# Side-chain requirements of a minibinder against a *Pannonibacter* ATP-dependent zinc protease

An arginine on one of the target's β-strands gave this site its most distinctive feature, a positive charge beside a nonpolar patch of leucine, valine and alanine. The target was an ATP-dependent zinc protease from *Pannonibacter*, or possibly one domain of it, and the binder was a helical protein of 65 residues. All structures and effects on binding were computed rather than measured, with each verdict resting on how a structure prediction model scored the interface.

Target sequence: MSMSTDPTPSRSSATPTELDGKLVVGWKEWVSLPDLGVPRLMAKFDTGARSSALHVPRAQVIEIDGRAHVNFDLDTDAPDAGGLLRHTAPLLDLRRVKSSSGHAEQRLTIHTTLSFAGLQWQIELTLTDRSDMKLPMLVGRSAMHSRLIIDPSRSFLAGRRVRKPSQKSR

Starting binder sequence: MTEEEYRKFFDRLILRLAKITDDTEKIASLLRMAFRMYEKYGATPDDPDEFIDAFFKYYDKYLKQ

Co-folded model of the target and the binder:
């Protein structure tokens, strides 16, 4: 293997916000869930989990126009919302997810749009009453597939303000 | 079965199960049982209510509790 310490162009001219067609992001980031009217929440990007999860203190199956829906509460920090917002979304399925106890759990699951870093895409989101979750949302591998590379030593890399890349000198 | 027929069957079934219990493990177990019985005995996907009613009569008689 040929190794060179050649002083090639400075790192600022080659600093990527993207690597191999994927966005490099931190292990936790601010996201939004526009279909649920959630403009901002903190999410953990967890390569150790297949399924995405949202902490909800309460969820129940209800009927709307003959179709099954999930009605659930979401803790928010919004000062004008009084701390809880009630949401409704069509029920996708009951999804089997391995719990922290090592046993599989069945969770009510919905589709929703994840908005993050100027991108939007549909994800499957399981709902769980886990008050011991450190962050309100976890984004799992199935939602990350082919889009993201996670830097476990950083957070908020894809924040709201993305600086323009430095002009590269030739 | 078309995707719309499947969705209607699933919705009707899950709504009935959710009235019996809020335990998602129990709902999932009964859901699997109902789909297995439908696959074996259900002949017409355009009559999901008849099958679902029969399933819950069976549940009430043999599986309740």
């Amino acid at each position: 293997m040929s190794m060179s310490t050649d002083p090639t162009p400075s790192r600022s001219s080659a600093t990527p916000t993207e690597l191999d067609g994927k966005l490099v992001v931190g292990w936790k980031e601010w996201v939004s869930l526009p279909d649920l009217g959630v403009p901002r929440l903190m999410a953990k990007f967890d390569t150790g989990a297949r399924s995405s999860a949202l902490h909800v203190p309460r969820a129940q199956v209800i009927e709307i126009d003959g179709r099954a829906h999930v009605n659930f509460d979401l803790d928010t920090d919004a000062p004008d919302a009084g701390g809880l917002l009630r949401h409704t979304a069509p029920l996708l399925d009951l999804r089997r997810v391995k719990s922290s106890s090592g046993h599989a759990e069945q969770r009510l699951t919905i589709h929703t749009t994840l908005s993050f870093a100027g991108l939007q895409w549909q994800i499957e989101l399981t709902l769980t009453d886990r008050s011991d979750m450190k962050l309100p949302m976890l984004v799992g591998r199935s939602a990350m597939h082919s889009r993201l590379i996670i830097d476990p030593s950083r957070s908020f890399l894809a924040g709201r303000r993305v600086r323009k890349p430095s002009q590269k000198s030739r | 079965m078309t995707e719309e027929e499947y969705r209607k069957f699933f919705d009707r079934l899950i709504l009935r199960l959710a009235k019996i219990t809020d335990d998602t493990e129990k709902i999932a177990s009964l859901l699997r049982m109902a789909f297995r019985m439908y696959e074996k005995y259900g002949a017409t996907p355009d009559d999901p209510d008849e099958f679902i009613d029969a399933f819950f009569k069976y549940y009430d008689k043999y599986l309740k509790q």

In the starting model, binder helix 1 placed D11 against target R67 and A68, while binder R7 hydrogen-bonded to the backbone of target L91 and L92. Along the same helix, F10, I14, L15 and A18 together covered target V61, E63, A68, L91 and L94. Binder helix 2 brought T24, E25, I27 and A28 to the strands around target L94 and Q106. Each trial edited the current lead, meaning the best design so far, and was judged against it.

## Trial 1: D11S and I14E

The helix 1 edits D11S and I14E produced a design far inferior by the score. Binder D11 had rested against target R67 and A68, and binder I14 against target L91 and L94, but the variant could not be placed reliably. Serine removed a negative charge beside the arginine, while glutamate introduced one among leucines, where shedding its water would be costly. Either change could have accounted for the loss.

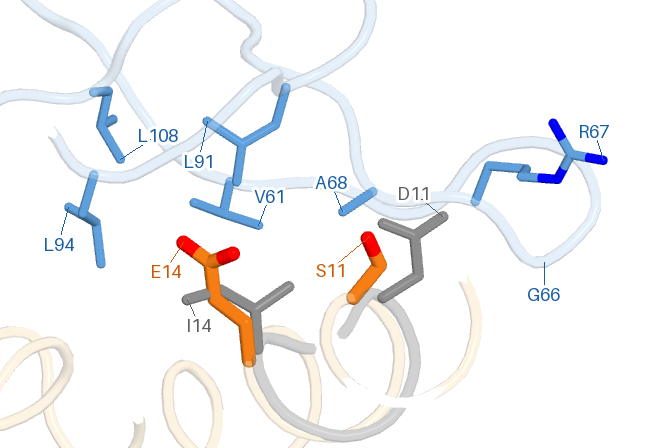
D11S and I14E laid onto the earlier pose near target R67, A68, L91 and L94, with old side chains gray, new ones orange and target residues blue. In every panel, a dashed line is a polar contact in that particular model; the description keeps to bonds found in a majority of the models.

## Trial 2: T24H and E25Y

On helix 2, T24H and E25Y left the score essentially unchanged, and the starting design remained the current lead. Like the threonine before it, binder H24 lay against target L94, Q106 and L108 and hydrogen-bonded to the Q106 backbone. Binder Y25 only grazed target Q106, giving up the glutamate's backbone hydrogen bond there and its contact with target E105. Elsewhere, binder F10 reached target D93. The glutamate's contacts were apparently either dispensable or offset by the other changes.

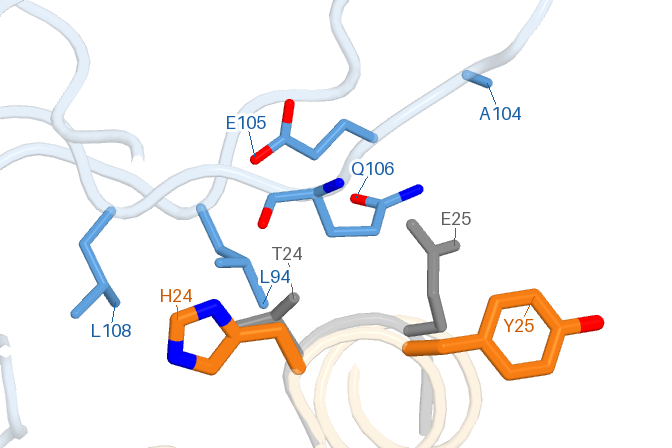
T24H and E25Y beside target L94, E105, Q106 and L108.

## Trial 3: D11T and A28S

Combining D11T on helix 1 with A28S on helix 2 proved markedly inferior by the score. Binder D11 had met target R67 and A68, and binder A28 had met target Q106, whereas the variant had no dependable binding position. Threonine lacks aspartate's charge, and its β-branched side chain suits helices poorly. The recurrence of position 11 cast suspicion on that edit, although a cost from the more polar serine could not be excluded.

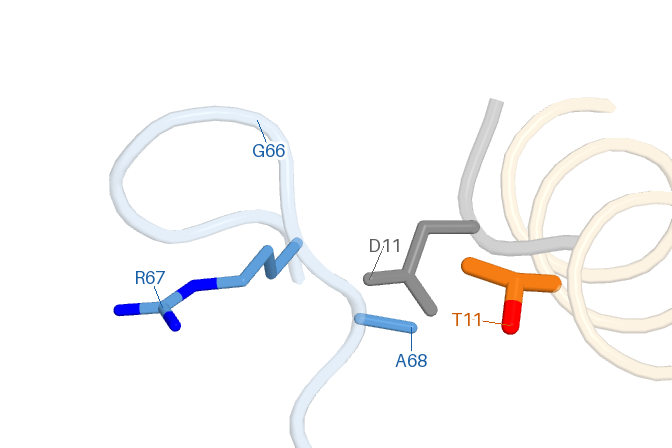
D11T beside target G66, R67 and A68.

## Trial 4: P48I

The single edit P48I, in helix 3, was superior by the score and was carried forward. Neither proline nor isoleucine made a persistent contact with the target, so direct interactions did not explain the gain. Elsewhere, binder F10 added a contact with target D93, and the model of this design showed a salt bridge between binder D11 and target R67. Replacing proline restores a backbone NH, which may have steadied helix 3 and, indirectly, the binding face.

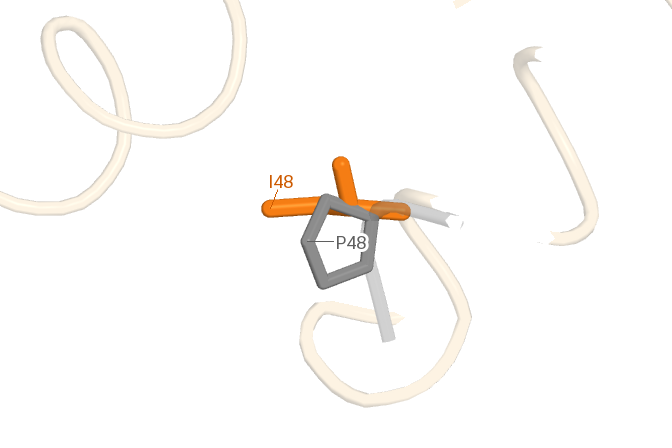
P48I, with no target residue near enough to be drawn.

## Trial 5: F10N and D11T

With F10N and D11T in helix 1, the design scored as far inferior to the current lead. Binder F10 had covered target L91 and D93, and binder D11 had paired with target R67, but no trustworthy pose emerged after the edits. Losing an aromatic surface and a complementary charge together plausibly undermined this part of the interface. Their separate costs remained unknown.

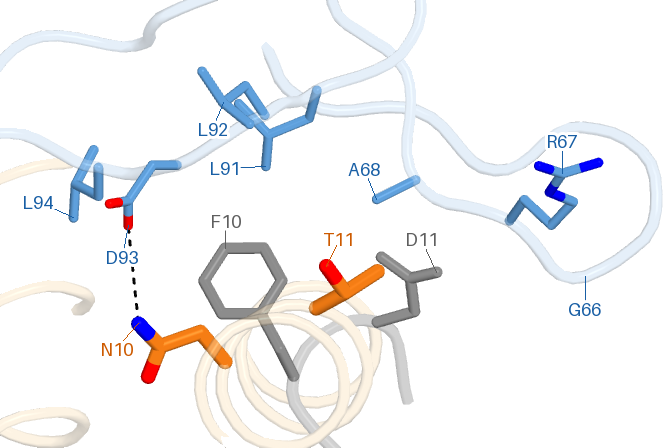
F10N and D11T near target R67, A68, L91 and D93.

## Trial 6: D11E and E25P

The pairing of D11E in helix 1 with E25P in helix 2 was inferior by a wide margin. Binder E11 touched target R67 and A68 and hydrogen-bonded to the A68 backbone, but no longer formed the salt bridge. Binder P25 lost the glutamate's contacts with target E105 and Q106. Binder R7 also lost its hydrogen bond to target L91 and drew away from target R67, while binder Y6 and L15 gained contacts with target D93 and R67, respectively.

Keeping the charge at position 11 thus did not preserve the ion pair in this variant. The longer side chain may have fitted poorly, or proline may have distorted helix 2.

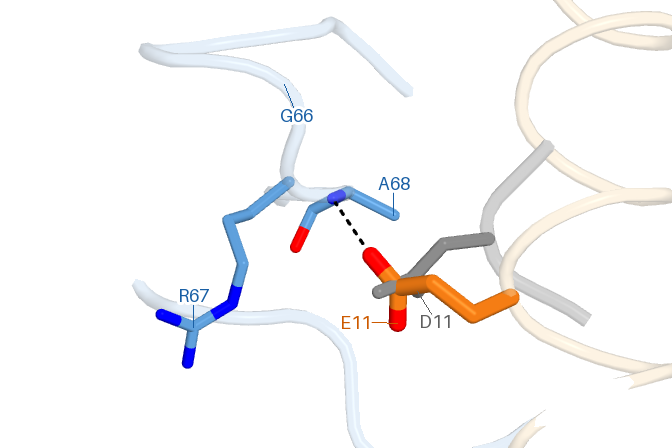
D11E next to target G66, R67 and A68.

## Trial 7: A18W and R32T

By the score, A18W in helix 1 together with R32T in helix 2 was greatly inferior. Binder A18 had touched target V61, and the tryptophan extended to target Q60 and L108 as well. Binder T32 lost the arginine's glancing contact with target Q106, while binder T24 regained target L94, a contact absent from the current lead. Broader contact was evidently not enough. The bulky indole may have disturbed the seating of helix 1, or threonine may have weakened helix 2.

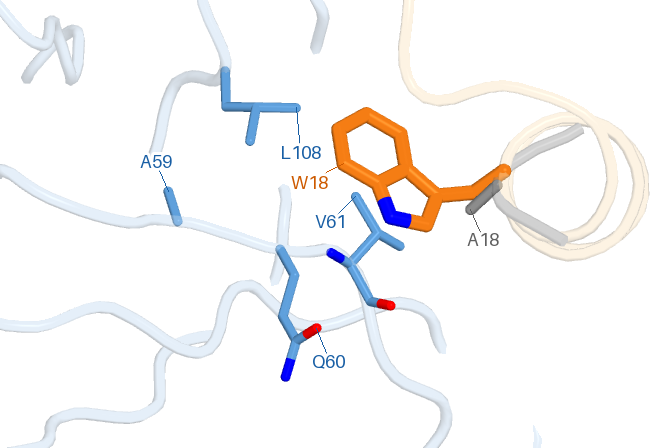
A18W near target Q60, V61 and L108.

## Trial 8: F9V and T24L

Introducing F9V in helix 1 and T24L in helix 2 gave a design superior by the score, and both edits joined P48I in the current lead. Binder position 9 had no lasting target contact before or after. Binder T24 had engaged only target Q106, partly through a backbone hydrogen bond, whereas leucine gave up that bond and nestled against target L94, Q106 and L108. Binder R7 also moved away from the like charge of target R67.

A better nonpolar fit against the target leucines was the likeliest explanation, but an indirect contribution from F9V could not be separated from it.

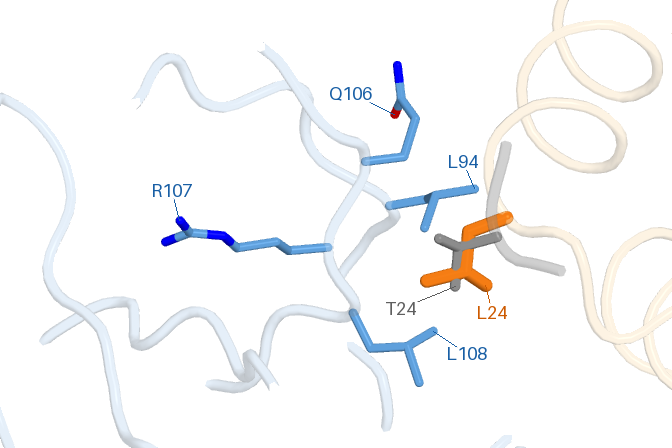
T24L beside target L94, Q106 and L108.

## Trial 9: R7L

Made alone, the helix 1 edit R7L was inferior by the score. Binder R7 had hydrogen-bonded to the backbone of target L91 and L92, while leucine found no consistent partner. Exposed backbone carbonyls can accept hydrogen bonds from a long donor such as arginine. The shorter, nonpolar leucine could not supply them, which probably explained the decline.

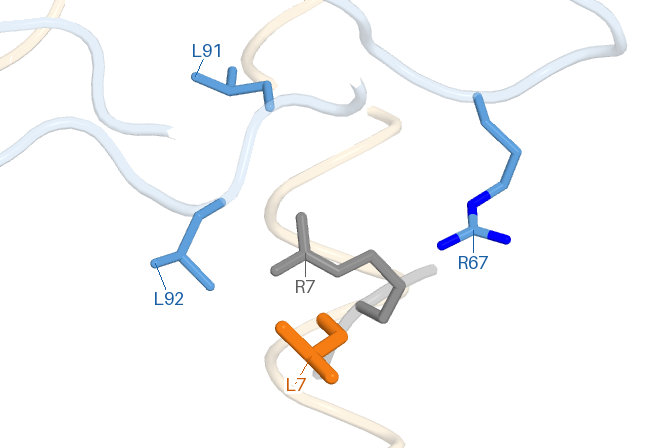
R7L near target R67, L91 and L92.

## Trial 10: A18V and F55N

The variant carrying A18V in helix 1 and F55N in helix 3 was far inferior by the score. Binder V18 touched target V61 as alanine had, and binder position 55 made no regular target contact in either form, so the contacts offered no explanation. Replacing phenylalanine with a small polar residue might have weakened the binder's own core. Alternatively, position 18 might have had little spare room, a reading also compatible with trial 7.

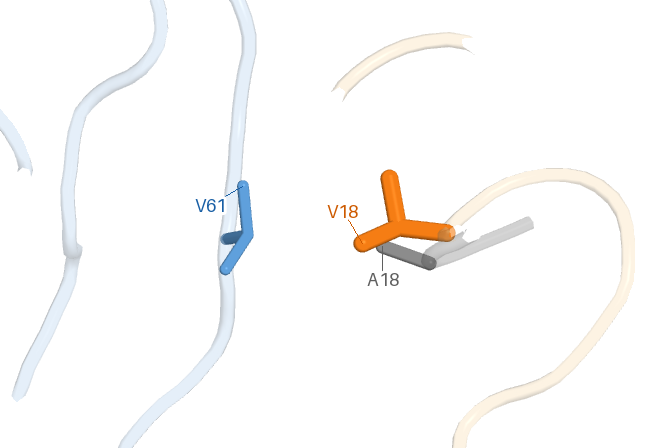
A18V beside target V61.

## Trial 11: A43L

The loop edit A43L scored about level with the current lead and was not retained. Neither side chain engaged the target steadily. Binder Y6 gained a hydrogen bond to target D93 without evident benefit, and the loop appeared simply to tolerate the larger residue.

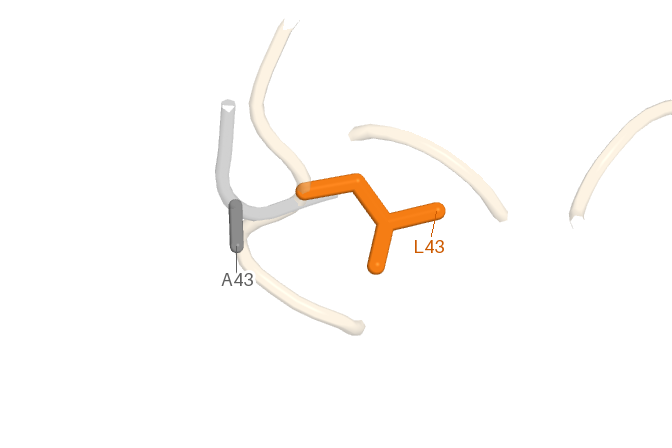
A43L, with no target residue close enough to appear.

## Trial 12: A28G

Removing a methyl group from helix 2 through A28G made no appreciable difference to the score, so alanine stayed. Binder A28 had leaned on target Q106, whereas glycine only brushed target L94 and Q106. That small packing contact therefore seemed to contribute little.

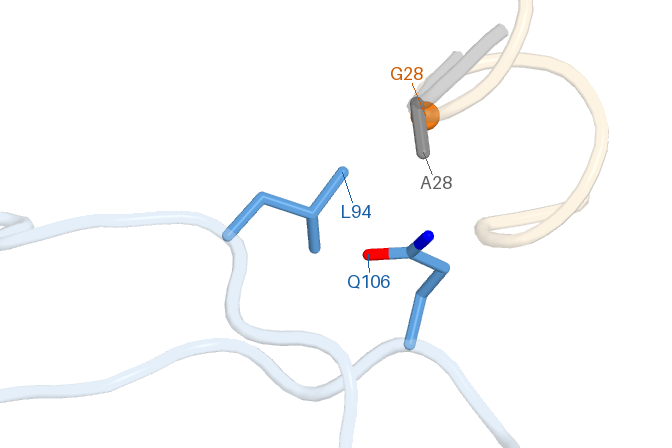
A28G beside target L94 and Q106.

## Trial 13: L15K

The helix 1 edit L15K left the design far inferior by the score. Binder L15 had lain against target E63 and A68, and with lysine the binder could no longer be positioned with confidence. Although the nearby glutamate might have seemed a natural partner for lysine, the result suggested that leucine's branched nonpolar surface mattered more. A neighbouring opposite charge need not repay the cost of partly burying a charged group.

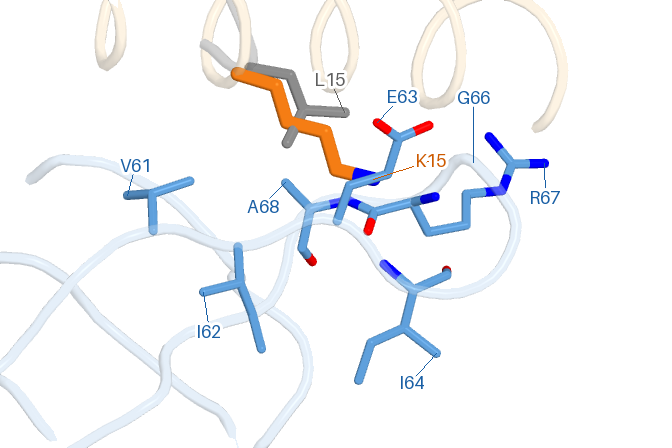
L15K laid onto the earlier pose, near target V61, E63, R67 and A68.

## Trial 14: L24H and L31N

Together, the helix 2 edits L24H and L31N were substantially inferior by the score. Binder L24 had contacted target L94, Q106 and L108, and binder L31 had just reached target L94. The variant adopted a different pose, with H24 hydrogen-bonded to target H55 and lying against target V56, P57 and D75. Binder N31 bonded to the backbone of target R40 and M42 and touched target L41 and P136.

Histidine at position 24 had been tolerated in trial 2, which hinted that L31N disturbed the helix's packing. That comparison involved a different background, however, and did not isolate either edit.

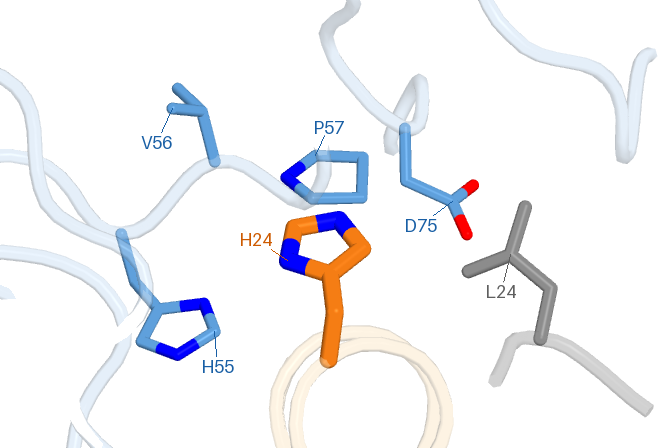
L24H with the old binder laid onto the new pose, near target H55, V56, P57 and D75.

## Trial 15: Y6M and E25T

A design much inferior by the score resulted from Y6M in helix 1 and E25T in helix 2. Methionine lost the tyrosine's faint contact with target D93. In the current lead, binder E25 formed a salt bridge with target R96 and a hydrogen bond to the backbone of target Q106, whereas threonine merely skimmed Q106. Losing these polar interactions was a plausible cause, but E25Y had been tolerated in an earlier design lacking that salt bridge. Threonine's poor helix propensity or the loss of Y6 could also have contributed.

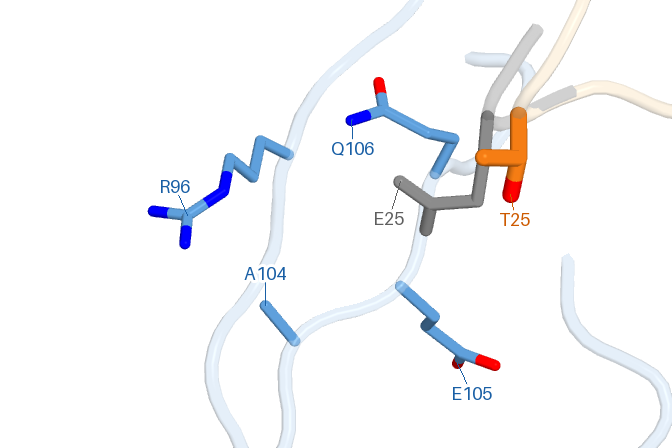
E25T near target R96, E105 and Q106.

## Trial 16: A28P

Placing proline in helix 2 through A28P was far inferior by the score. Binder P28 still met target Q106, and binder I14 gained contact with target L94, so the contacts did not account for the drop. Since glycine had been tolerated here, the probable cause was proline's disruption of the helical backbone.

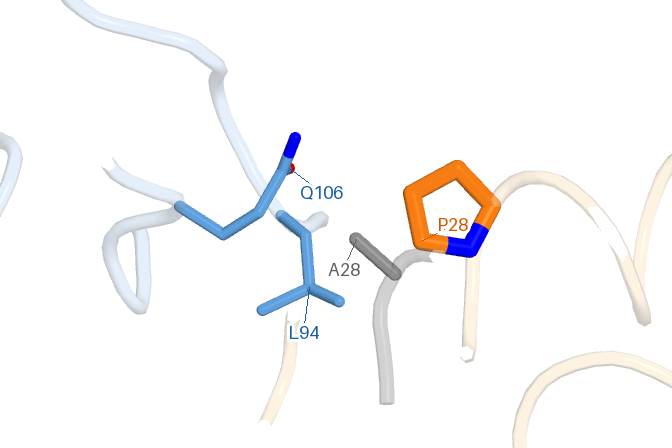
A28P next to target L94 and Q106.

## Trial 17: R7V and F10I

The helix 1 edits R7V and F10I scored as greatly inferior to the current lead. Binder R7 had bonded to the backbone of target L91 and L92, and binder F10 had covered target L91 and D93, but the variant yielded no reliable arrangement. Valine could not replace arginine's hydrogen bonds, consistent with trial 9. The steeper decline here may have reflected the lost aromatic ring or the introduction of two β-branched residues into one helical turn.

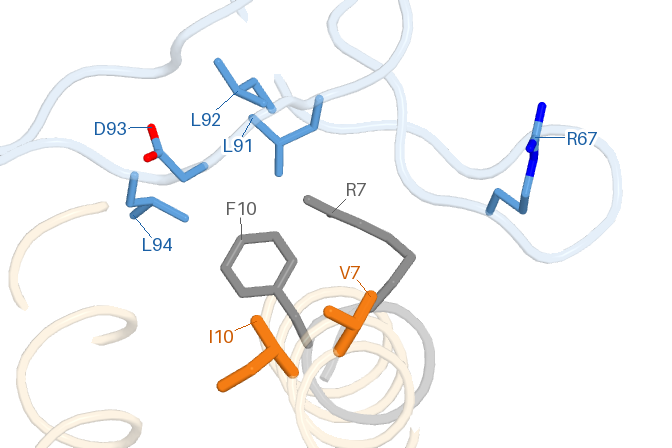
R7V and F10I near target L91, L92 and D93.

## The final design and the preferences of the site

The best design came from trial 8 and carried F9V, T24L and P48I. It was far superior to the starting binder by the score, and its interface was predicted with confidence.

Final binder sequence: MTEEEYRKVFDRLILRLAKITDDLEKIASLLRMAFRMYEKYGATPDDIDEFIDAFFKYYDKYLKQ

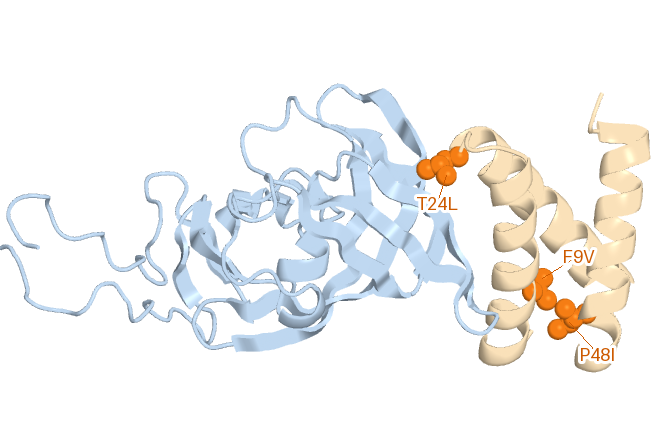
The whole final complex, with the target pale blue, the binder pale orange and the side chains changed by F9V, T24L and P48I shown as orange spheres.

The predictions favored a nonpolar centre bordered by well-placed polar groups. On binder helix 1, the centre comprised aromatic F10 against target L91 and D93, aliphatic I14 against target V61 and L91, L15 against target E63 and A68, and small A18 against target V61. At the border, binder R7 donated hydrogen bonds to the backbone of target L91 and L92, and the short, acidic D11 paired with target R67. Single edits supported R7 and L15 directly, whereas the evidence for the others came from paired edits.

On binder helix 2, the predictions favored leucine at position 24 against target L94, Q106 and L108 and, less certainly, glutamate at position 25 beside target R96 and Q106. Binder I27 lay against target L94 but was never varied, and position 28 accepted either alanine or glycine. Away from the interface, isoleucine was preferred to proline at binder position 48.

The predictions disfavored charges on the binder's nonpolar face, proline in helix 2, and every variant that replaced R7 or D11. More tentatively, they argued against enlarging binder A18 or placing polar residues at binder L31 and F55, which may have supported the fold.